# Reshaping a nanobody against a YgiT-type zinc finger protein

A glutamate sat among valine, leucine and phenylalanine side chains on the strands of the target, a YgiT-type zinc finger protein from a Micrarchaeota archaeon. The site thus offered charge and nonpolar surface side by side.

Target sequence: MKMICTKCKQEAKKVVLDSYEHERGIKLKDVEAYECPKCHEFIFTEKQMEEIEKRTEAIKVHNFSFERKITVSGRSLVINIPEDITRHMKLVKGMRARLTPIDDKELLIEIK

Starting nanobody: QVQLVESGGGSVQAGGSLRLSCAASGYTDSIAYTAWFRQAPGKGDERVAVIDIPSDSTNYADSVKGRFTISQDNAKNTVYLQMNSLKPEDTALYYCASYTYITPDRIKKNWGQGTQVTVSS

Co-folded model of the target and the binder:
């Protein structure tokens, strides 16, 4: 599929951007794009933009992550949910969750 | 590495003129093109002008065409933005970016920190 610059009416060339910020502060490496050789506009296909958005969201989720110790309350192991997560997900006392071990290092917690 | 430093910003009344400078230092021999961007409060970035360094070819956003002129002085590794007939809506942080082809198909961008332009009515 050929990519055409709408302003210059010229075929854009496939390039790789060494870094690209789709959202401010979130830098992606090795981003595929097309570049107009005349005006140097960058053009993204639908598939390329979907990948950029997916990678951007993954970094946002990674930057919104927390480490907590597993501790003991009585005879039970417990882990505290960070306040930032409780505010973000609007968690309140009395909500139910389904806990599913994915493997020996990952636990899925689904709020119902 | 390429470092970019903008200068020439300030306050002017509508109808006035300013000339911005984008001075490049470091590995400047590899710069392929340089663009001026502006960011107004609450708005995204707008590329207002671009100059292809080897060919001296230029392109402008419709919003500034006929009023702004991008140019270069290769001896000084400096790109200029002459802004005439300034309007209050031209008020923004102006910054330049240089683009280098690391390989024929790989592009690296370097940013300046910007210079403020304020146009009062």
């Amino acid at each position: 599929m050929k990519m055409i610059c709408t302003k210059c009416k010229q075929e854009a060339k496939k390039v790789v951007l060494d870094s690209y910020e789709h959202e401010r502060g979130i830098k992606l490496k090795d981003v595929e794009a097309y570049e107009c050789p005349k005006c140097h506009e960058f053009i993204f296909t639908e598939k390329q933009m979907e990948e950029i958005e997916k990678r951007t969201e993954a970094i946002k989720v990674h930057n919104f992550s927390f480490e907590r110790k597993i501790t003991v309350s009585g005879r039970s192991l417990v882990i505290n949910i960070p306040e930032d997560i409780t505010r973000h997900m609007k968690l309140v006392k009395g909500m139910r969750a389904r806990l599913t071990p994915i493997d020996d290092k990952e636990l899925l917690i689904e709020i119902k | 590495q390429v470092q970019l430093v903008e200068s020439g910003g300030g306050s002017v009344q509508a109808g006035g003129s300013l000339r911005l400078s984008c001075a490049a230092s470091g590995y400047t021999d590899s710069i392929a093109y340089t663009a001026w961007f502006r960011q107004a409060p609450g708005k995204g970035d707008e590329r207002v002008a671009v100059i292809d360094i080897p060919s001296d070819s230029t392109n402008y956003a419709d919003s500034v065409k006929g009023r702004f002129t991008i140019s270069q002085d290769n001896a000084k590794n400096t790109v200029y933005l002459q802004m005439n007939s300034l309007k209050p809506e031209d008020t923004a942080l102006y910054y330049c970016a240089s683009y280098t082809y690391i390989t024929p198909d790989r592009i690296k961008k370097n940013w300046g920190q910007g210079t403020q332009v304020t146009v009062s009515s």

Residues are numbered sequentially along each chain, without an antibody scheme. The nanobody's CDR3 loop ran along target V15 to D18 and reached that glutamate, E35, while CDR2 faced target K38 to H40. Each step made one or more swaps in the baseline, the best nanobody so far. All structures and binding outcomes here were computed, not measured.

## Step 1: Y33→S, D105→E and I107→V

Binder Y33 hydrogen-bonded to target E35 and touched H40. D105 paired its backbone with target V16, as I107 did with V16 and D18, and the isoleucine side chain rested on target V15, L17, E35 and F42.

Compared with the baseline, this variant showed a large loss of predicted affinity. It could not be placed reliably on the target, so no single swap could be blamed.

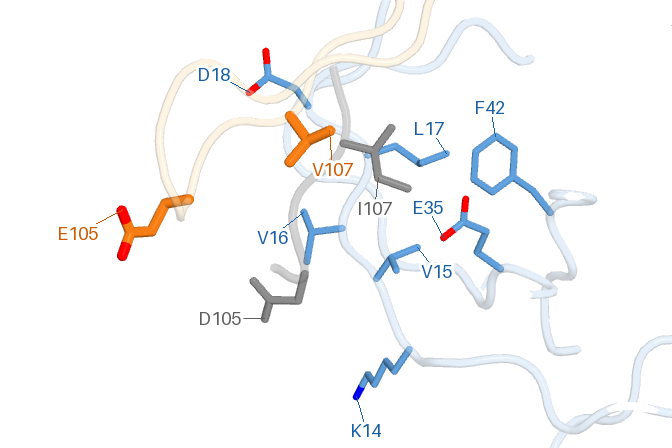
I107→V and D105→E are overlaid on the baseline pose, with old side chains gray, new ones orange, and target residues including V15, L17 and F42 blue. Throughout, dashed lines are the polar contacts of just the one model drawn; some don't hold up in repeat predictions, and the text doesn't count them.

## Step 2: I107→L

Binder I107, lying against target V15, L17, E35 and F42, became its isomer. With leucine swapped in, the nanobody ended up a weaker predicted binder.

L107 kept the backbone bonds but lost touch with target V15 and E35. The two side chains are equal in size, so their branching probably made the difference.

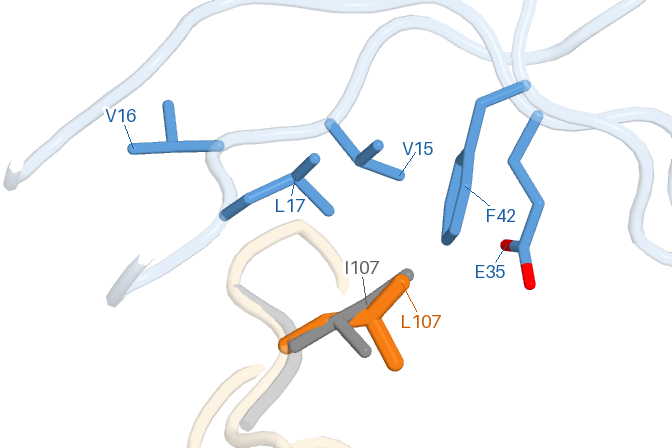
I107→L is shown with target V15, L17, E35 and F42.

## Step 3: D52→N, Y101→W and R106→D

Binder D52 hydrogen-bonded to target H40, and Y101 to target E35. R106 formed salt bridges with target D18 and D30.

Benchmarked against the baseline, the variant ranked far lower for predicted binding, and no dependable complex emerged. An aspartate facing target carboxylates may have been repelled, though the other swaps could also have contributed.

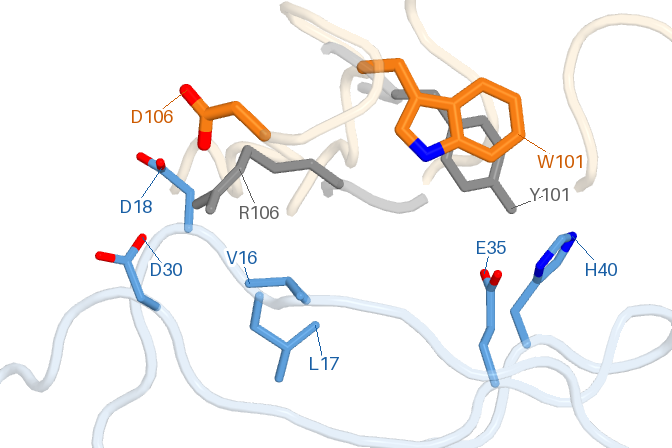
Y101→W and R106→D are overlaid on the baseline pose near target D18, D30 and E35.

## Step 4: R106→G

Besides bridging to target D18 and D30, binder R106 leaned on target V16. The nanobody carrying glycine there was predicted to underperform the baseline by a wide margin.

Its position on the target was uncertain. The arginine's contacts probably helped anchor CDR3, and glycine may also have loosened the loop.

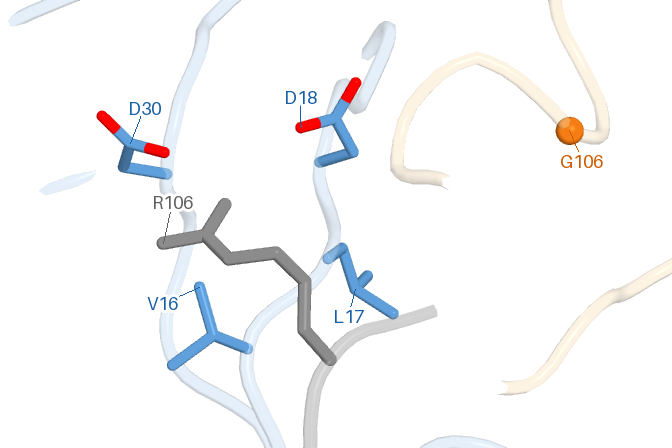
R106→G is overlaid on the baseline pose beside target V16, D18 and D30.

## Step 5: I107→T

Threonine replaced the binder isoleucine that met target V15, L17, E35 and F42. What this did to predicted binding was reduce it sharply.

No trustworthy arrangement was found. Threonine branches like isoleucine but is smaller and carries a hydroxyl, which likely suited this mostly nonpolar patch poorly.

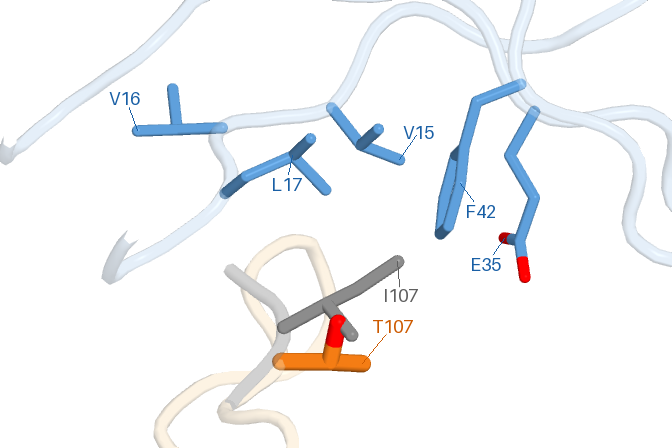
I107→T is overlaid on the baseline pose among target V15, L17 and F42.

## Step 6: K109→I

Binder K109, in CDR3, had no lasting contact with the target. In comparison to the baseline, the nanobody carrying isoleucine showed a gain in predicted affinity and became the new baseline.

I109 settled against target L17, plausibly extending the nonpolar contact around binder I107. Elsewhere, the backbone of binder Q113 gained a hydrogen bond to target R24, while binder N59 lost its bond to target K38.

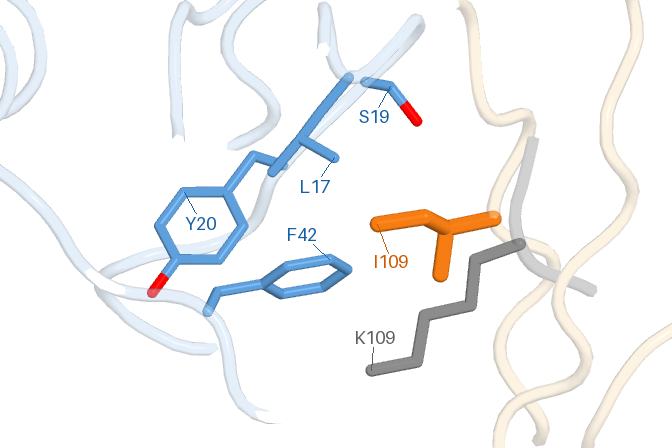
K109→I is shown with target L17, S19, Y20 and F42.

## Step 7: I107→V

This swap trimmed a carbon from binder I107, which touched target V15, L17, E35 and F42. With valine in place, the nanobody ended up weaker than the baseline in the prediction.

V107 held its backbone bonds but no longer reached target E35 or F42, and binder I109 slipped off target L17. Valine was probably too short to fill the space.

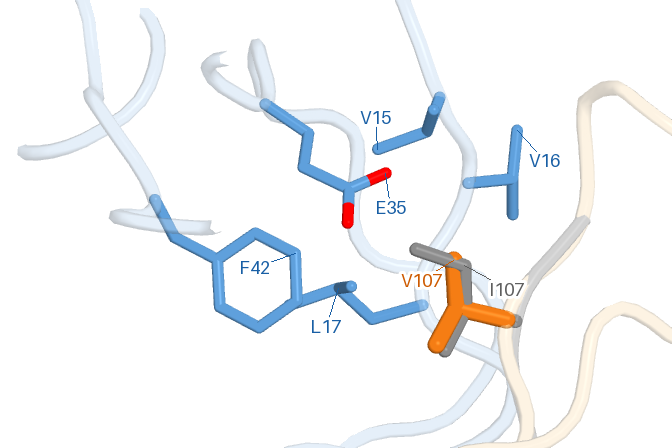
I107→V appears beside target V15, L17, E35 and F42.

## Step 8: D56→G, N59→F and Y99→F

In the binder's CDR2, D56 had no regular partner and N59 touched target C39. In CDR3, Y99 lay against target F42. Set against the baseline, the variant ranked higher for predicted binding, and all three swaps were carried forward.

F59 covered target K38 as well as C39, F99 stayed on target F42, and binder W111 reached target Y20. Binder I102 and R106 lost contacts with target D18. Broader aromatic packing may have helped, but no swap was tested alone.

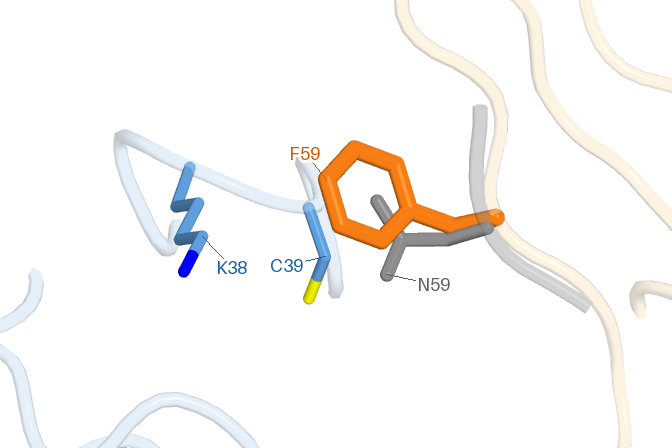
N59→F is shown with target K38 and C39.

## Step 9: Y101→R, I107→K and I109→Y

Binder Y101 hydrogen-bonded to target E35, I107 sat on target V15, L17 and F42, and I109 touched target L17 and D18. The nanobody carrying these swaps was predicted to fall far short of the baseline.

K107 formed a salt bridge with target E35 but left L17 and F42. R101 found no stable partner, and Y109 shifted to target Y20. The new charge pair apparently could not repay the lost nonpolar packing.

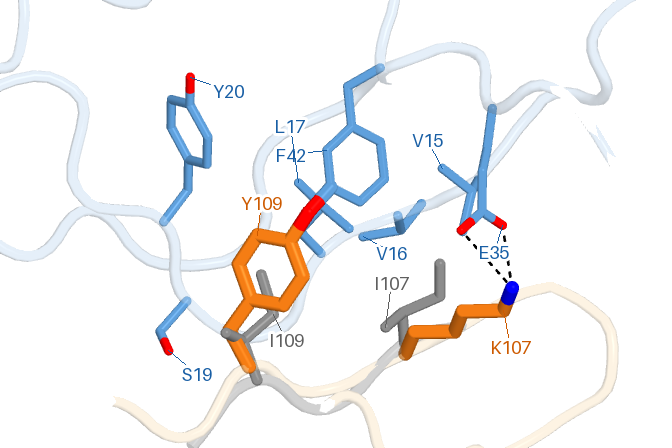
I107→K and I109→Y appear with target L17, Y20, E35 and F42.

## Step 10: Y33→F, Y101→R and I109→E

Both binder tyrosines hydrogen-bonded to target E35, and I109 rested on target L17. The effect of these swaps on modelled binding was to reduce it.

F33 touched target H40 and F42 but lacked the hydroxyl for E35, which now paired with binder R101. E109 left target L17 and bonded to the backbone of target E21, near its negative charge. That repulsion or the missing hydroxyl could explain the loss.

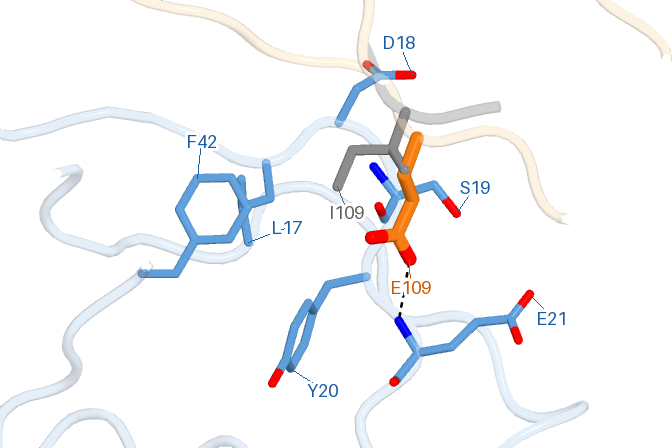
I109→E is shown with target L17, S19 and E21.

## Step 11: S57→A

Binder S57, in CDR2, made no persistent target contact. Compared with the baseline, the alanine variant showed essentially no change in predicted affinity and was not kept. A57 also stayed clear of the target, which likely explains the tolerance.

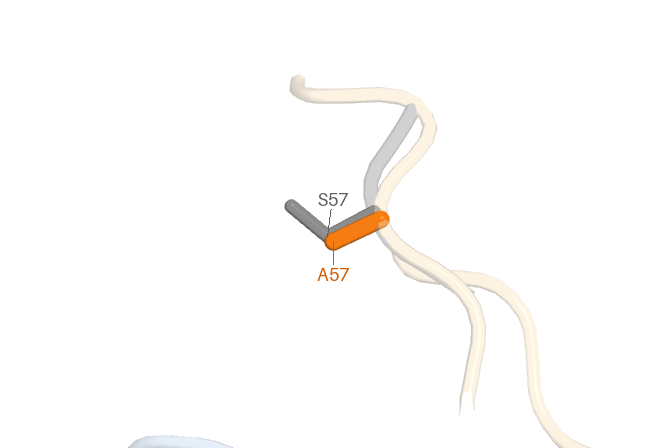
S57→A is shown with no target residue close enough to draw.

## Step 12: T34→I, F59→N and D105→T

Binder T34 had no regular target partner, F59 covered target K38 and C39, and D105 paired with the backbone of target V16. With these swaps, the nanobody was predicted to bind much like the baseline, which stayed in place.

I34 remained out of contact, N59 touched only target C39, and binder R106 regained target V16. T105 preserved the backbone bond, which apparently did not require aspartate.

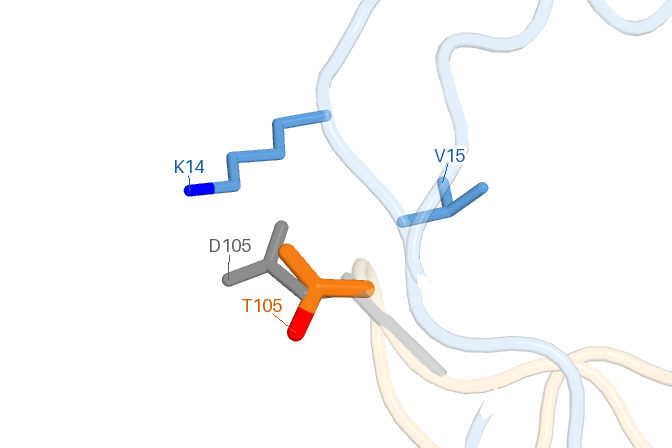
D105→T appears beside target K14 and V15.

## Step 13: F59→L, Y101→N and R106→L

Binder F59 lay over target K38 and C39, Y101 bonded to target E35, and R106 bridged to target D30. Against the baseline, the variant ranked far lower for computed binding.

Its contacts could not be assigned reliably. Losing the arginine was a plausible cause, given step 4, although three swaps came together.

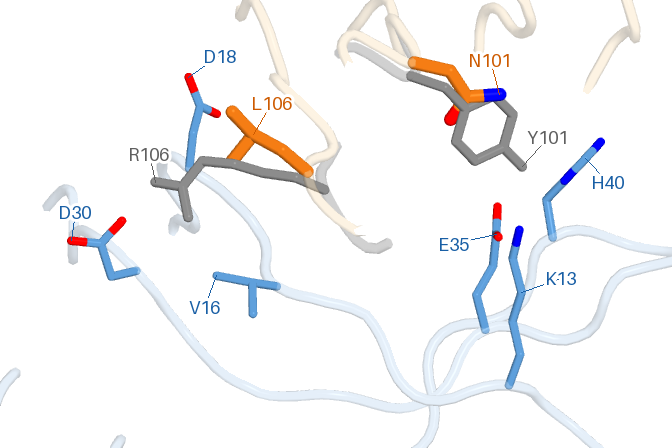
R106→L and Y101→N are overlaid on the baseline pose near target D18, D30 and E35.

## Step 14: F99→I, Y101→G and D105→T

Binder F99 touched target F42, Y101 engaged target E35, and D105 held the backbone of target V16. The nanobody carrying these swaps heavily underperformed the baseline in the prediction.

It settled into no convincing complex. Since T105 had been tolerated in step 12, removing the aromatic rings was the likelier cause.

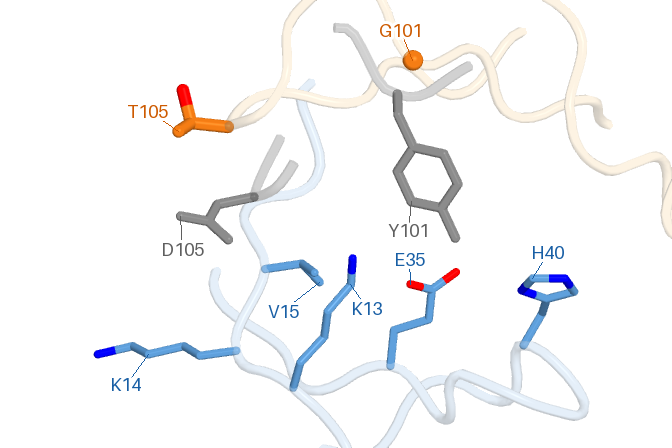
D105→T and Y101→G are overlaid on the baseline pose near target K14, E35 and H40.

## Step 15: T34→I, Y101→R and K108→F

Binder T34 lacked a target contact, Y101 hydrogen-bonded to target E35, and K108 formed a salt bridge with target D18. What the swaps did to predicted binding was improve it, and all three entered the baseline.

R101 bridged to target E35, F108 lay across target D18 and S19, and I34 remained unengaged. Binder R106 regained target V16 and D18, and I109 paired backbones with target D18, suggesting a better seated loop. R101 had also appeared in steps 9 and 10, so its value may depend on its neighbors.

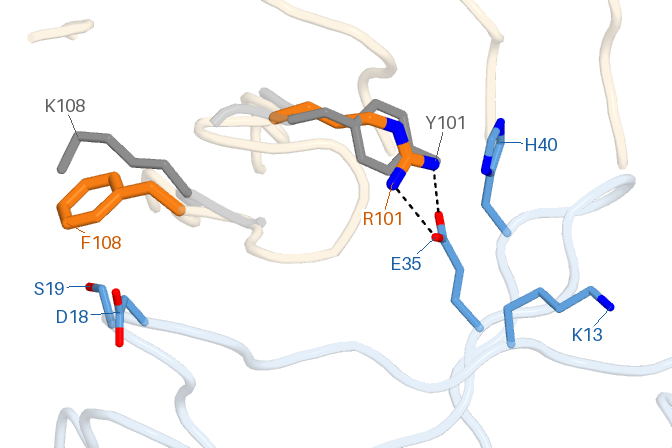
Y101→R and K108→F are shown with target D18, S19 and E35.

## Step 16: Y33→P, D52→H and F99→Y

Binder Y33 contacted target E35 and H40, D52 bonded to target H40, and F99 met target F42. Relative to the baseline, the variant showed a steep loss of predicted affinity.

Its placement was unresolved. Y99 had been accommodated in the starting design, so suspicion fell on proline distorting CDR1 or the new histidine crowding target H40.

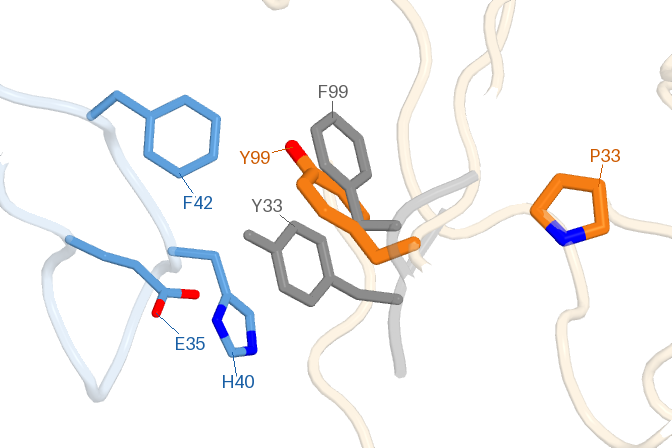
Y33→P and F99→Y are overlaid on the baseline pose beside target E35, H40 and F42.

## Step 17: D52→H, D105→Y and I107→R

Binder D52 bonded to target H40 and D105 to target V16, while I107 occupied the target's nonpolar patch. With these swaps, the nanobody ended up a far weaker predicted binder.

No reliable structure was obtained. A charge at position 107 was a likely liability, echoing step 9, but it was not isolated.

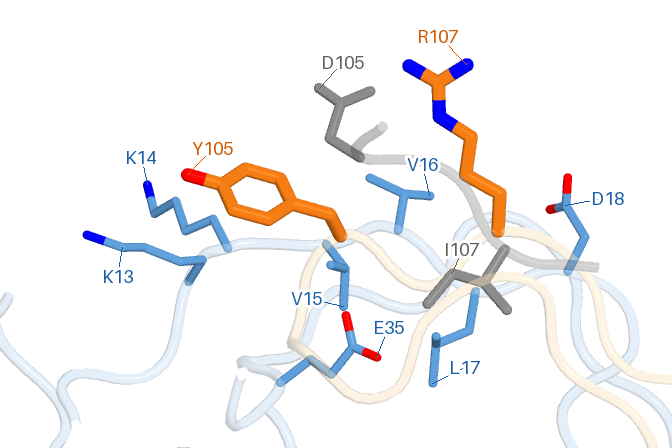
I107→R and D105→Y are overlaid on the baseline pose near target K14, V15, L17 and E35.

## Step 18: V50→R, R101→L and D105→N

Binder V50 only grazed target C39, R101 bridged to target E35, and D105 paired with target V16. Benchmarked against the baseline, the variant ranked far lower for predicted binding.

R50 bonded to the backbone of target C39 and pressed on H40, but binder Y33 and D52 lost that histidine. L101 let go of target E35, while N105 kept its backbone bond. The bulky arginine may have displaced useful contacts, compounding the lost salt bridge.

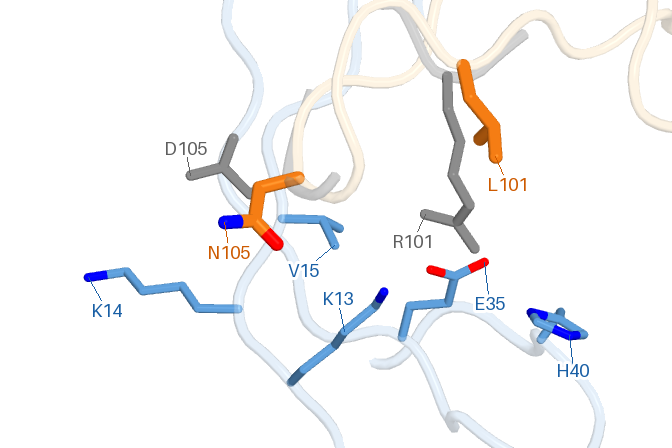
D105→N and R101→L appear with target K14, V15, E35 and H40.

## The final design

The best design came from step 15 and was predicted to bind far better than the start. It carried T34→I, D56→G, N59→F, Y99→F, Y101→R, K108→F and K109→I.

Final sequence: QVQLVESGGGSVQAGGSLRLSCAASGYTDSIAYIAWFRQAPGKGDERVAVIDIPSGSTFYADSVKGRFTISQDNAKNTVYLQMNSLKPEDTALYYCASFTRITPDRIFINWGQGTQVTVSS

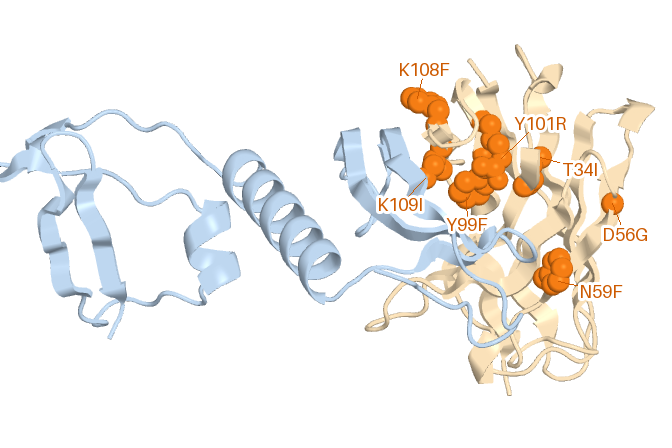
The whole complex shows the target in pale blue and the binder in pale orange, with side chains that differ from the start as orange spheres.

## What this target wants from a binder

The predictions favored a CDR3 whose backbone paired with target V16 and D18. Single swaps gave the firmest lessons: isoleucine at binder position 107 to fit target V15, L17 and F42, arginine at 106 facing target D18 and D30, and isoleucine over lysine at 109, near target L17 and Y20.

Grouped swaps gave softer support for phenylalanines at binder positions 59, 99 and 108, a tyrosine or arginine at 101 to engage target E35, and keeping binder Y33 and D52 around target H40. Binder position 57 tolerated alanine, and 105 contributed through its backbone.

The predictions disfavored shortening, rebranching or adding polarity to binder I107, and removing R106. More tentatively, they argued against an acid near target E21 or a bulky residue at binder position 50. New polar contacts did not rescue variants that gave up the packing on target L17.